# Swaps in a minibinder against limonene-1,2-epoxide hydrolase

The target was limonene-1,2-epoxide hydrolase from Pseudonocardiaceae.

Target sequence: MARQFGLLHRLYTECEVEITNIATNGEVVLTERFDVIRRGNWSARFWVCGTFVVRGGRVVLWRDYYDQAAFLGSCLAGVGRVAVAGVRGKR

Starting binder: HHFSNAFIQIMAYVLALAADGDASDEEINEAKSIVDELVKSGEISDSEKKLLDKGFDLIEIARNQ

The predicted pose of the binder on its target:
Amino acid sequence: MARQFGLLHRLYTECEVEITNIATNGEVVLTERFDVIRRGNWSARFWVCGTFVVRGGRVVLWRDYYDQAAFLGSCLAGVGRVAVAGVRGKR
Amino acid sequence: HHFSNAFIQIMAYVLALAADGDASDEEINEAKSIVDELVKSGEISDSEKKLLDKGFDLIEIARNQ
């Protein structure tokens, strides 16, 4: 991974991590997880695997792998959920 | 067939702005400026930009409610 792109830091106010599997090999940590990102009433949940390298108690590398279409689909589903919630007051 | 990482991040942001329903002109213009720079640098394709234009249309629909 590249460092997180600056827009992702603006995108959400909360990020929840549901680790399903974690393993280590020396300084390397491998994770399988579902991340939930939230902004107001909008949310997106997506599956992600990540590699972290930890040295001296610091993360010196963070690389995530996720399915791009699944991620965008989750983001779009979030828009749909907000739109459905809003209908109660707008039509 | 996959999208550039830059496209994924900016499209997610644009969709989040659409979900807000009241994104400010400043937020929208900043996002458009970022898209223009990404196209100019070659980090996103013209076809990815066309999808982003639809996302900006969605923002306008949402905030005109």

All structures and outcomes here were computed by a prediction model, and real binding may differ.

1. N5D + I8T changed the binder's first helix, where Asn5 had grazed target Gln68 and Ile8 had rested against target Gln68, Phe71 and Leu72. The calculation strongly favored this variant, which became the template for the next swaps. Both new residues hydrogen-bonded to Gln68, and Thr8 kept the isoleucine's contacts. The pair probably helped by giving that amide polar partners while retaining a methyl group for its hydrophobic neighbors.

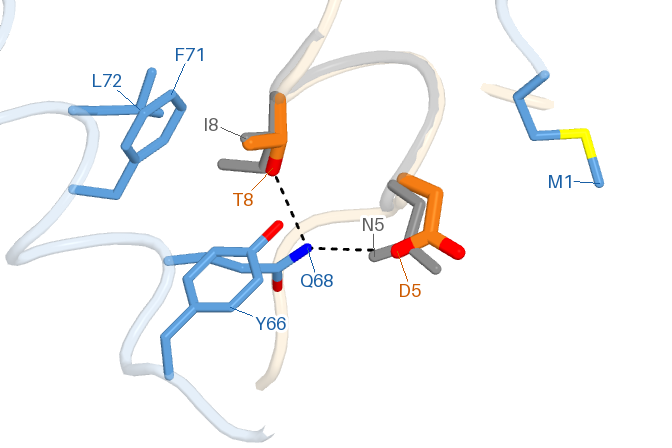
N5D + I8T near target Gln68, Phe71 and Leu72, with old side chains gray, new ones orange and target residues blue. Dashes in these pictures mark polar contacts in a single prediction; the discussion ignores those that don't recur across predictions.

2. M11Y + Y13W replaced a methionine lying on target Leu72 and a tyrosine contacting target Leu7, Arg10 and Leu11. The variant came out behind the template in the prediction. The binder shifted, leaving Tyr11 scarcely touching Leu72 and Trp13 against target Leu11, Tyr12 and Arg39. The larger rings may not have fitted the original arrangement.

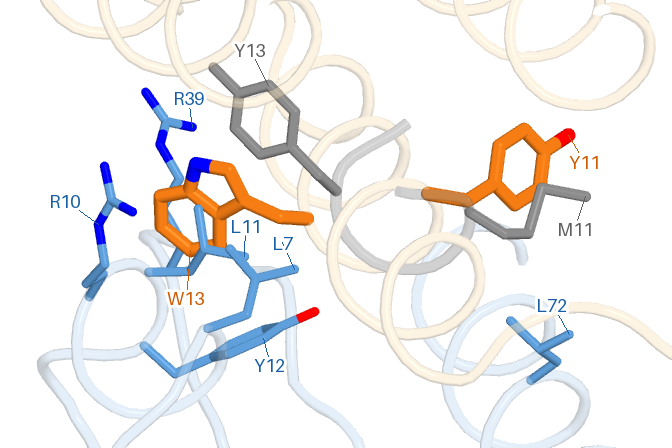
M11Y + Y13W with target Leu7, Leu11, Tyr12, Arg39 and Leu72.

3. Y13I + K54I swapped the same tyrosine and a third-helix lysine with no consistent target contact. Binding was predicted to be much weaker. Ile13 reached target Gln4, Leu7, Leu8 and Leu11, but the binder moved and its Phe3 lost packing against target Gln68 and Ala69. A short, branched side chain was perhaps a poor substitute for the ring.

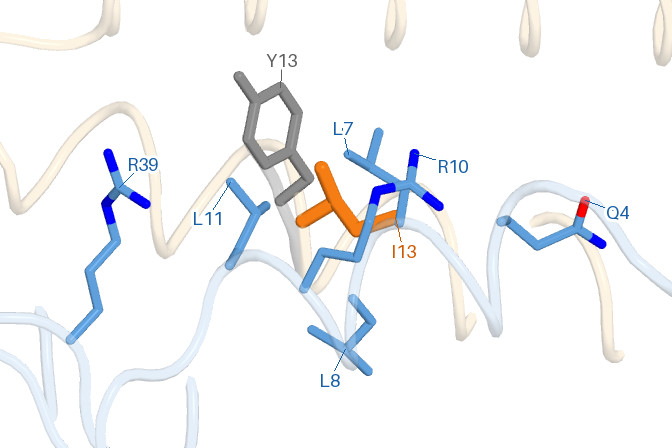
Y13I among target Gln4, Leu7, Leu8, Arg10 and Leu11.

4. L15Y + A16W altered two first-helix residues: Leu15 had touched target Cys75, Leu76 and Val79, and Ala16 target Arg39 and Trp42. The pair was heavily disfavored by the calculation. Those contacts survived and Trp16 added target Leu11, while binder Phe3 lost its packing on target Gln68. Crowding at position 16 was plausible, though the contacts did not explain so large a drop.

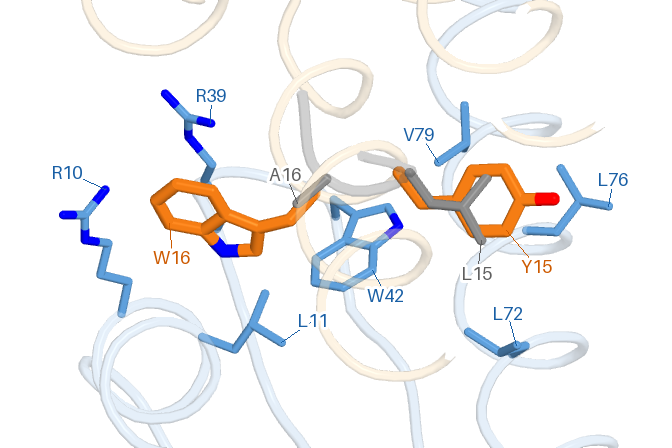
L15Y + A16W with target Leu11, Arg39, Trp42, Leu76 and Val79.

5. H2F + A12M changed a loop histidine that had brushed target Gln68 and a first-helix alanine tucked against target Leu11 and Phe71. In the prediction this variant fell far behind, and the binder could not be placed reliably. Methionine may have been too long for the alanine's space, although neither swap was tried alone.

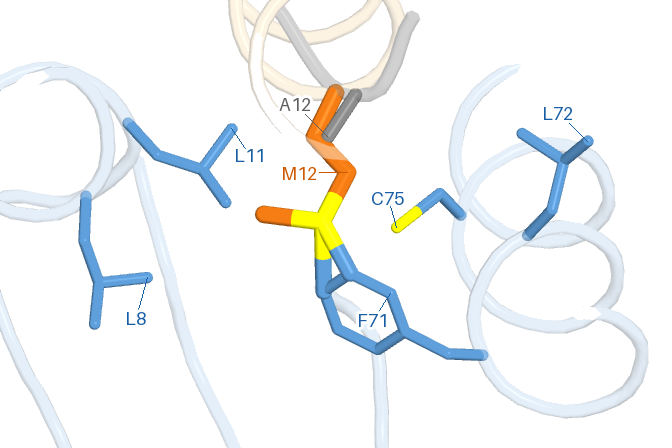
A12M near target Leu11, Phe71 and Cys75.

6. F7Y + L15H added polarity to the first helix, where Phe7 had met target Leu72 and Leu15 had covered target Cys75, Leu76 and Val79. The variant was predicted to bind more weakly. His15 kept those neighbors and added target Trp42, but Tyr7 only skimmed Leu72, and a shift drew binder Tyr13 off target Leu7. Histidine probably suited that greasy patch less well than leucine.

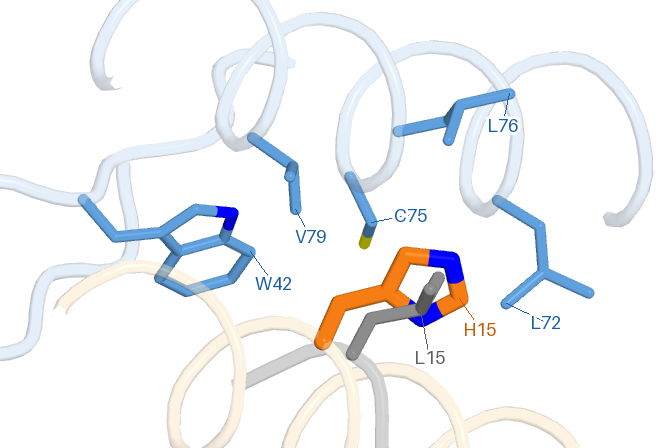
L15H beside target Trp42, Cys75, Leu76 and Val79.

7. D5N + T8I + I10R reversed the two swaps that had bonded to target Gln68 and replaced Ile10, which had leaned on target Leu7. The calculation strongly disfavored the combination and found no dependable binding arrangement. Only Arg10 distinguished it from the starting binder, which did have a modelled interface, suggesting that a long, charged side chain was unwelcome beside Leu7.

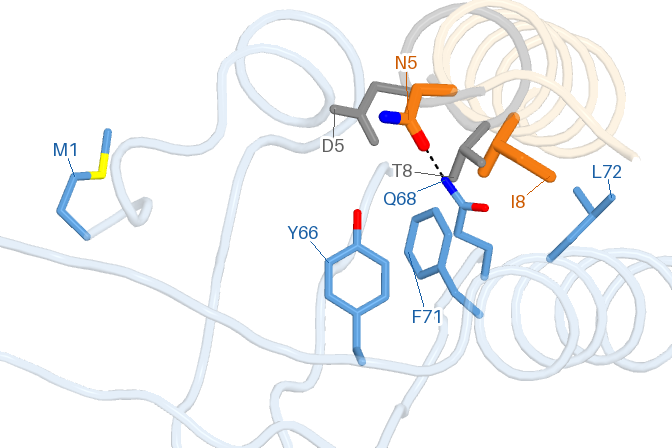
D5N + T8I near target Gln68, Phe71 and Leu72.

8. F3L + L15Y exchanged the loop phenylalanine lying on target Gln68, Ala69 and Leu72, and the leucine on target Cys75, Leu76 and Val79. The prediction put this variant about level with the template, which was kept. Leu3 held on to Gln68 alone, backbone hydrogen bond included, and Tyr15 lost Val79. Since tyrosine was tolerated here, A16W looked the likelier cause of variant 4's decline.

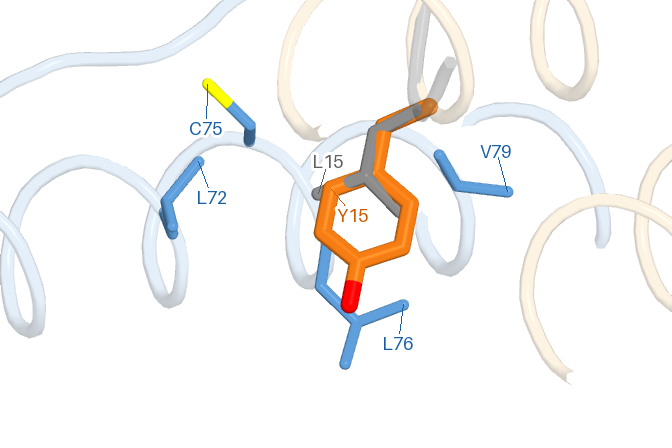
L15Y with target Cys75, Leu76 and Val79.

9. A16K + A19K replaced two first-helix alanines flanking target Trp42, with Ala16 also touching target Arg39 and Ala19 target Val79. Far weaker binding was predicted, and no trustworthy placement emerged. The lysines probably brought too much bulk to a close contact, along with positive charge near Arg39.

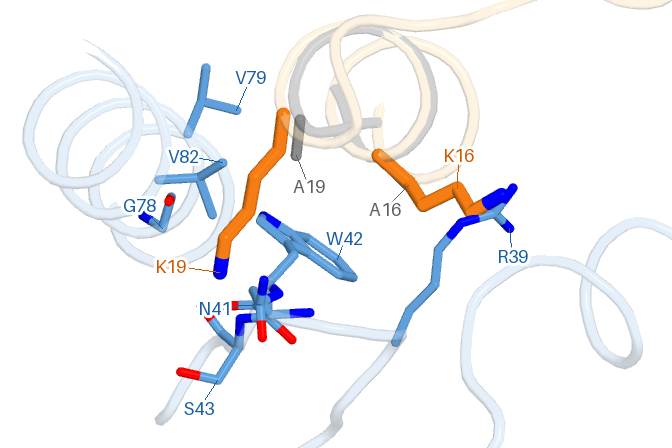
A16K + A19K overlaid on the template's pose, near target Arg39, Trp42 and Val79.

10. D5Y + A12L swapped the aspartate bonded to target Gln68 and the alanine facing target Leu11 and Phe71. This variant came out far behind in the prediction, with its position on the target uncertain. Together with variant 5, it suggested little spare room at position 12, though the swap at position 5 could have contributed.

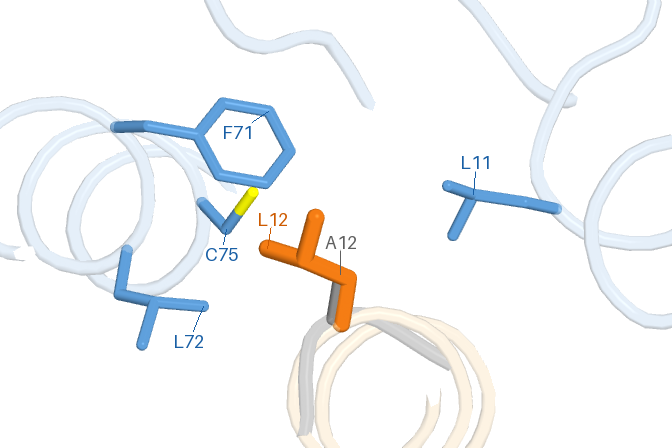
A12L overlaid on the template's pose, near target Leu11, Phe71 and Cys75.

11. Q9L + A12P + L38M changed that alanine again, along with Gln9, which had no regular partner, and second-helix Leu38, which had grazed target Phe5. The set was strongly disfavored by the calculation. Leu9 met target Leu7, Met38 brushed target Arg3, and Pro12 traded target Leu11 for Leu72 and Cys75 while keeping Phe71. Lacking a backbone NH, proline may have distorted the main binding helix.

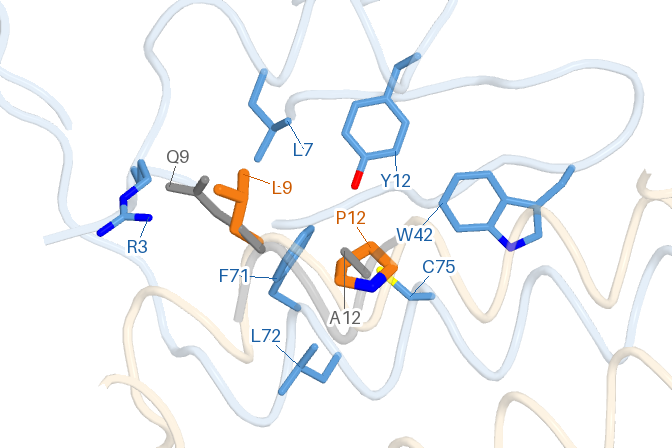
Q9L + A12P with target Leu7, Phe71, Leu72 and Cys75.

12. M11V + Y13G shortened the residue on target Leu72 and removed the side chain spanning target Leu7, Arg10 and Leu11. The variant was predicted to bind much more weakly. Val11 still reached Leu72, but Gly13 made only glancing contact with target Leu11 and Tyr12. The binder shifted, as it had with tryptophan and isoleucine here, suggesting that Tyr13 helped seat it.

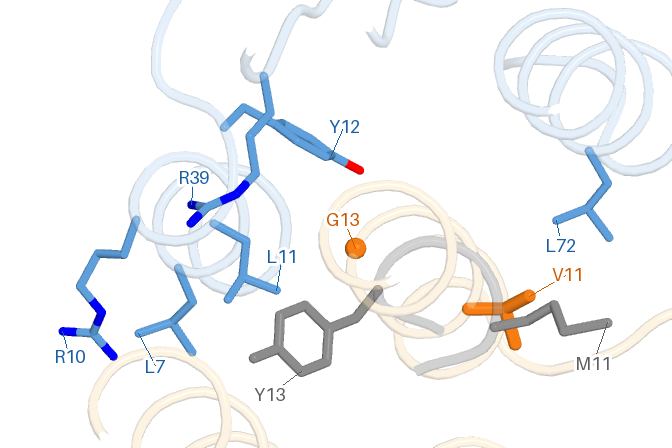
M11V + Y13G with target Leu7, Arg10, Leu11 and Leu72.

13. Q9F + A19G replaced the first helix's unengaged glutamine and the alanine against target Trp42 and Val79. The pair came out ahead in the prediction and was carried forward in a new template. Phe9 lay on target Leu7. Gly19 touched the target only lightly, but binder Ala18 now reached target Val79, binder Asp20 made a backbone-to-backbone hydrogen bond with target Asn41, and binder Glu27 formed a salt bridge with target Arg39. Removing a methyl may have let the backbones approach while the ring covered hydrophobic surface; their contributions were not separated.

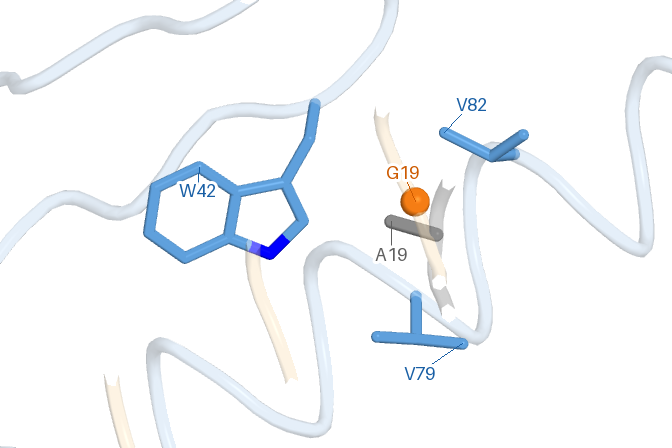
A19G beside target Trp42, Val79 and Val82.

14. A16S + G19N + L58E altered Ala16 on target Trp42, Gly19 near target Asn41, Trp42, Val79 and Val82, and third-helix Leu58 at the edge of target Leu76. The calculation heavily disfavored the variant and could not settle how it docked. Asparagine may have blocked the close backbone approach, while serine and glutamate would have brought polar groups near hydrophobic surfaces.

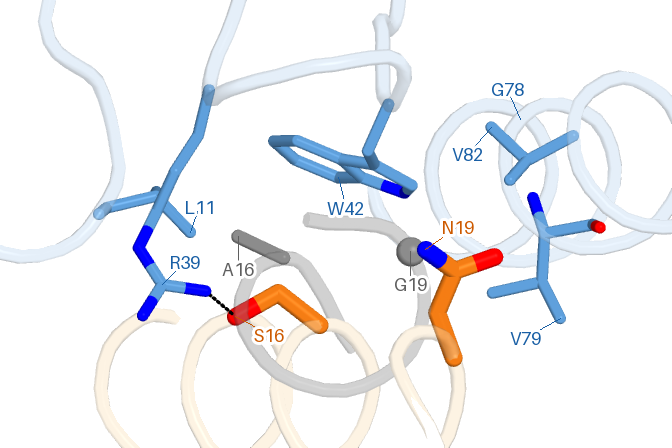
A16S + G19N near target Arg39, Trp42, Val79 and Val82.

15. F3H + A6S + A62M changed Phe3, which had lain on target Gln68 and Leu72, and two alanines without lasting contacts. This variant was predicted to bind more tightly and became the template. His3 kept only the backbone hydrogen bond to Gln68, binder Asp5 lost its bond there, and Ser6 grazed target Gln4. On the third helix, Met62 reached target Val79, Val82 and Ala83, and binder Gln65 hydrogen-bonded to Ala83's backbone. Methionine's flexible, nonpolar chain covering that patch seemed the likeliest benefit, although it was not isolated.

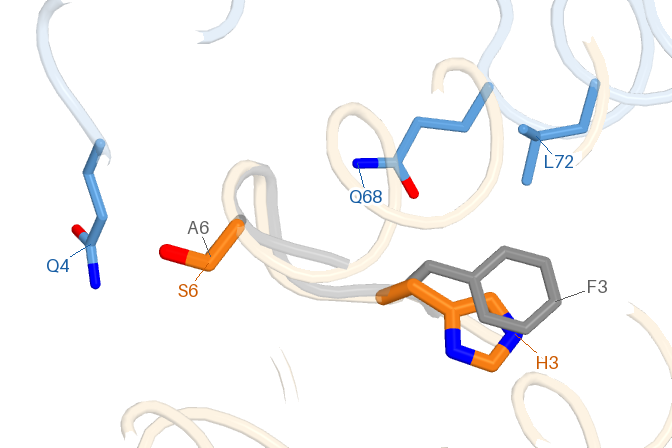
F3H + A6S with target Gln4, Gln68 and Leu72.

16. F9L + S33V + E37F replaced the ring on target Leu7 and Leu8, plus two second-helix residues: Ser33, with no stable contact, and Glu37, just touching target Arg3. Predicted binding hardly changed, so the template stayed. Leu9 kept Leu7, Val33 found no partner, and Phe37 met target Met1 and Phe5. Those gains may have offset reduced packing on target Leu8 and Arg10.

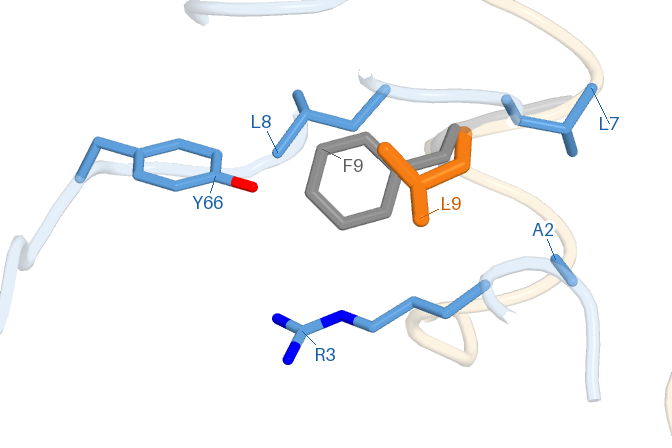
F9L near target Arg3, Leu7 and Leu8.

17. H2A + E30K removed a loop histidine hydrogen-bonded to target Gln68 and reversed the charge of a second-helix glutamate paired with target Arg10. The calculation had no clear preference, and the template was retained. Ala2 lost contact, while Lys30 still lay against Arg10 despite their like charges. Both polar interactions appeared dispensable, perhaps because water competed for them.

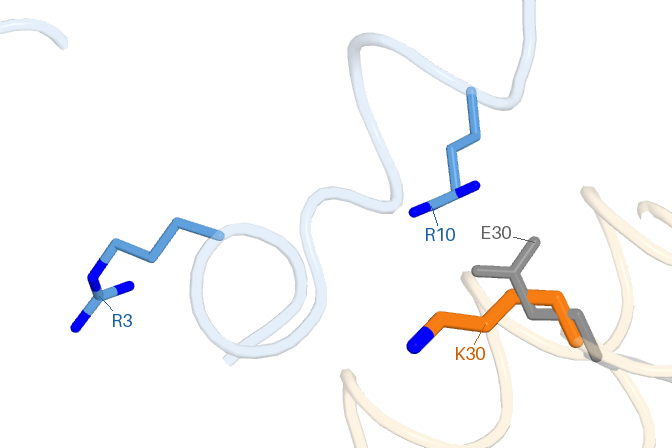
E30K with target Arg3 and Arg10.

18. L38F + Q65E swapped a second-helix leucine without a steady partner and the terminal glutamine bonded to target Ala83. The variant came out roughly even in the prediction and was not adopted. Phe38 contacted target Arg3 and Leu7, whereas Glu65, lacking the amide's hydrogen-bond donor, let go of Ala83. Gain and loss may have canceled.

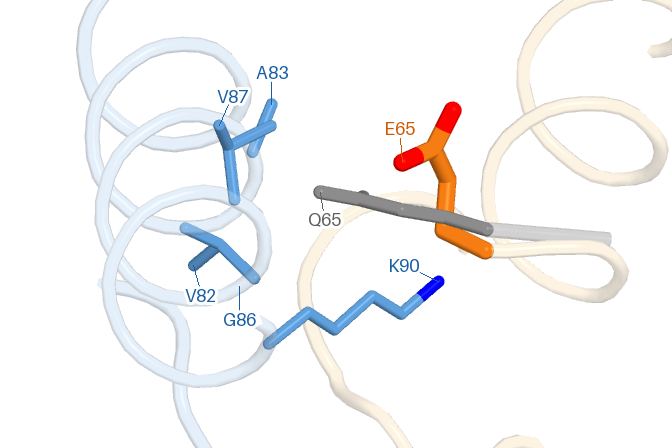
Q65E near target Val82, Ala83, Gly86 and Val87.

19. F7M + E43D changed a first-helix phenylalanine that by then only brushed target Leu72 and a loop glutamate with no persistent contact. Binding was predicted to be about the same, and the template stood. Neither new residue engaged the target, and binder Ile10 slipped off target Leu7. Both swapped positions seemed peripheral.

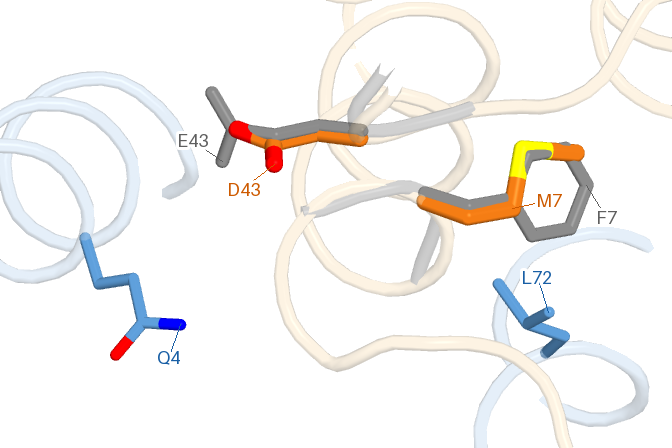
F7M + E43D with target Gln4 and Leu72.

The best design overall was variant 15, carrying F3H + N5D + A6S + I8T + Q9F + A19G + A62M. It was predicted to bind far more tightly than the starting binder, through a confidently modelled interface.

Final binder: HHHSDSFTFIMAYVLALAGDGDASDEEINEAKSIVDELVKSGEISDSEKKLLDKGFDLIEIMRNQ

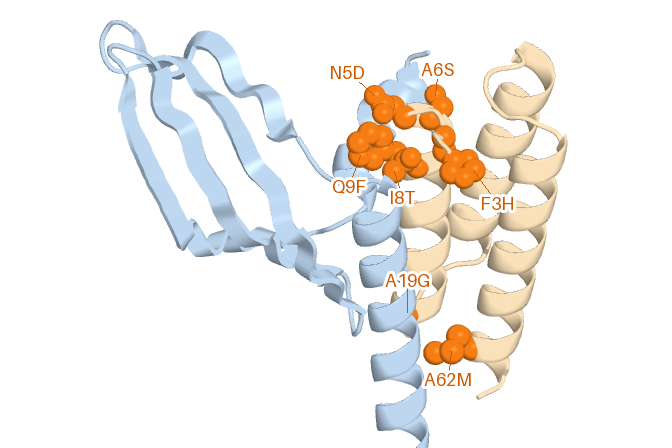
The whole final complex, with the target pale blue, the binder pale orange and side chains that differ from the start as orange spheres.

Against this target, the predictions favored a binder whose first helix carried most of the interface. Binder position 8 suited threonine, which bonded to target Gln68 while touching Phe71 and Leu72. Hydrophobic binder residues at 9, 10, 11 and 15 covered target Leu7, Leu8, Leu72, Cys75, Leu76 and Val79, and binder Tyr13 spanned target Leu7, Arg10 and Leu11. Small residues were favored between them: binder Ala12 against target Leu11 and Phe71, and binder Ala16 and Gly19 at target Trp42. In the final model, binder Gly19 and Asp20 made backbone-to-backbone hydrogen bonds with target Trp42 and Asn41, respectively.

Around that core, the favored design used binder Met62 to reach target Val79, Val82 and Ala83, and binder Asp20 and Glu27 to pair with target Arg39. The salt bridge to target Arg10 seemed optional. Most swaps were judged only in combination, but the predictions argued against bulk or proline at binder position 12, large or polar side chains at 16 and 19, arginine at 10, histidine at 15, and each replacement tried for Tyr13.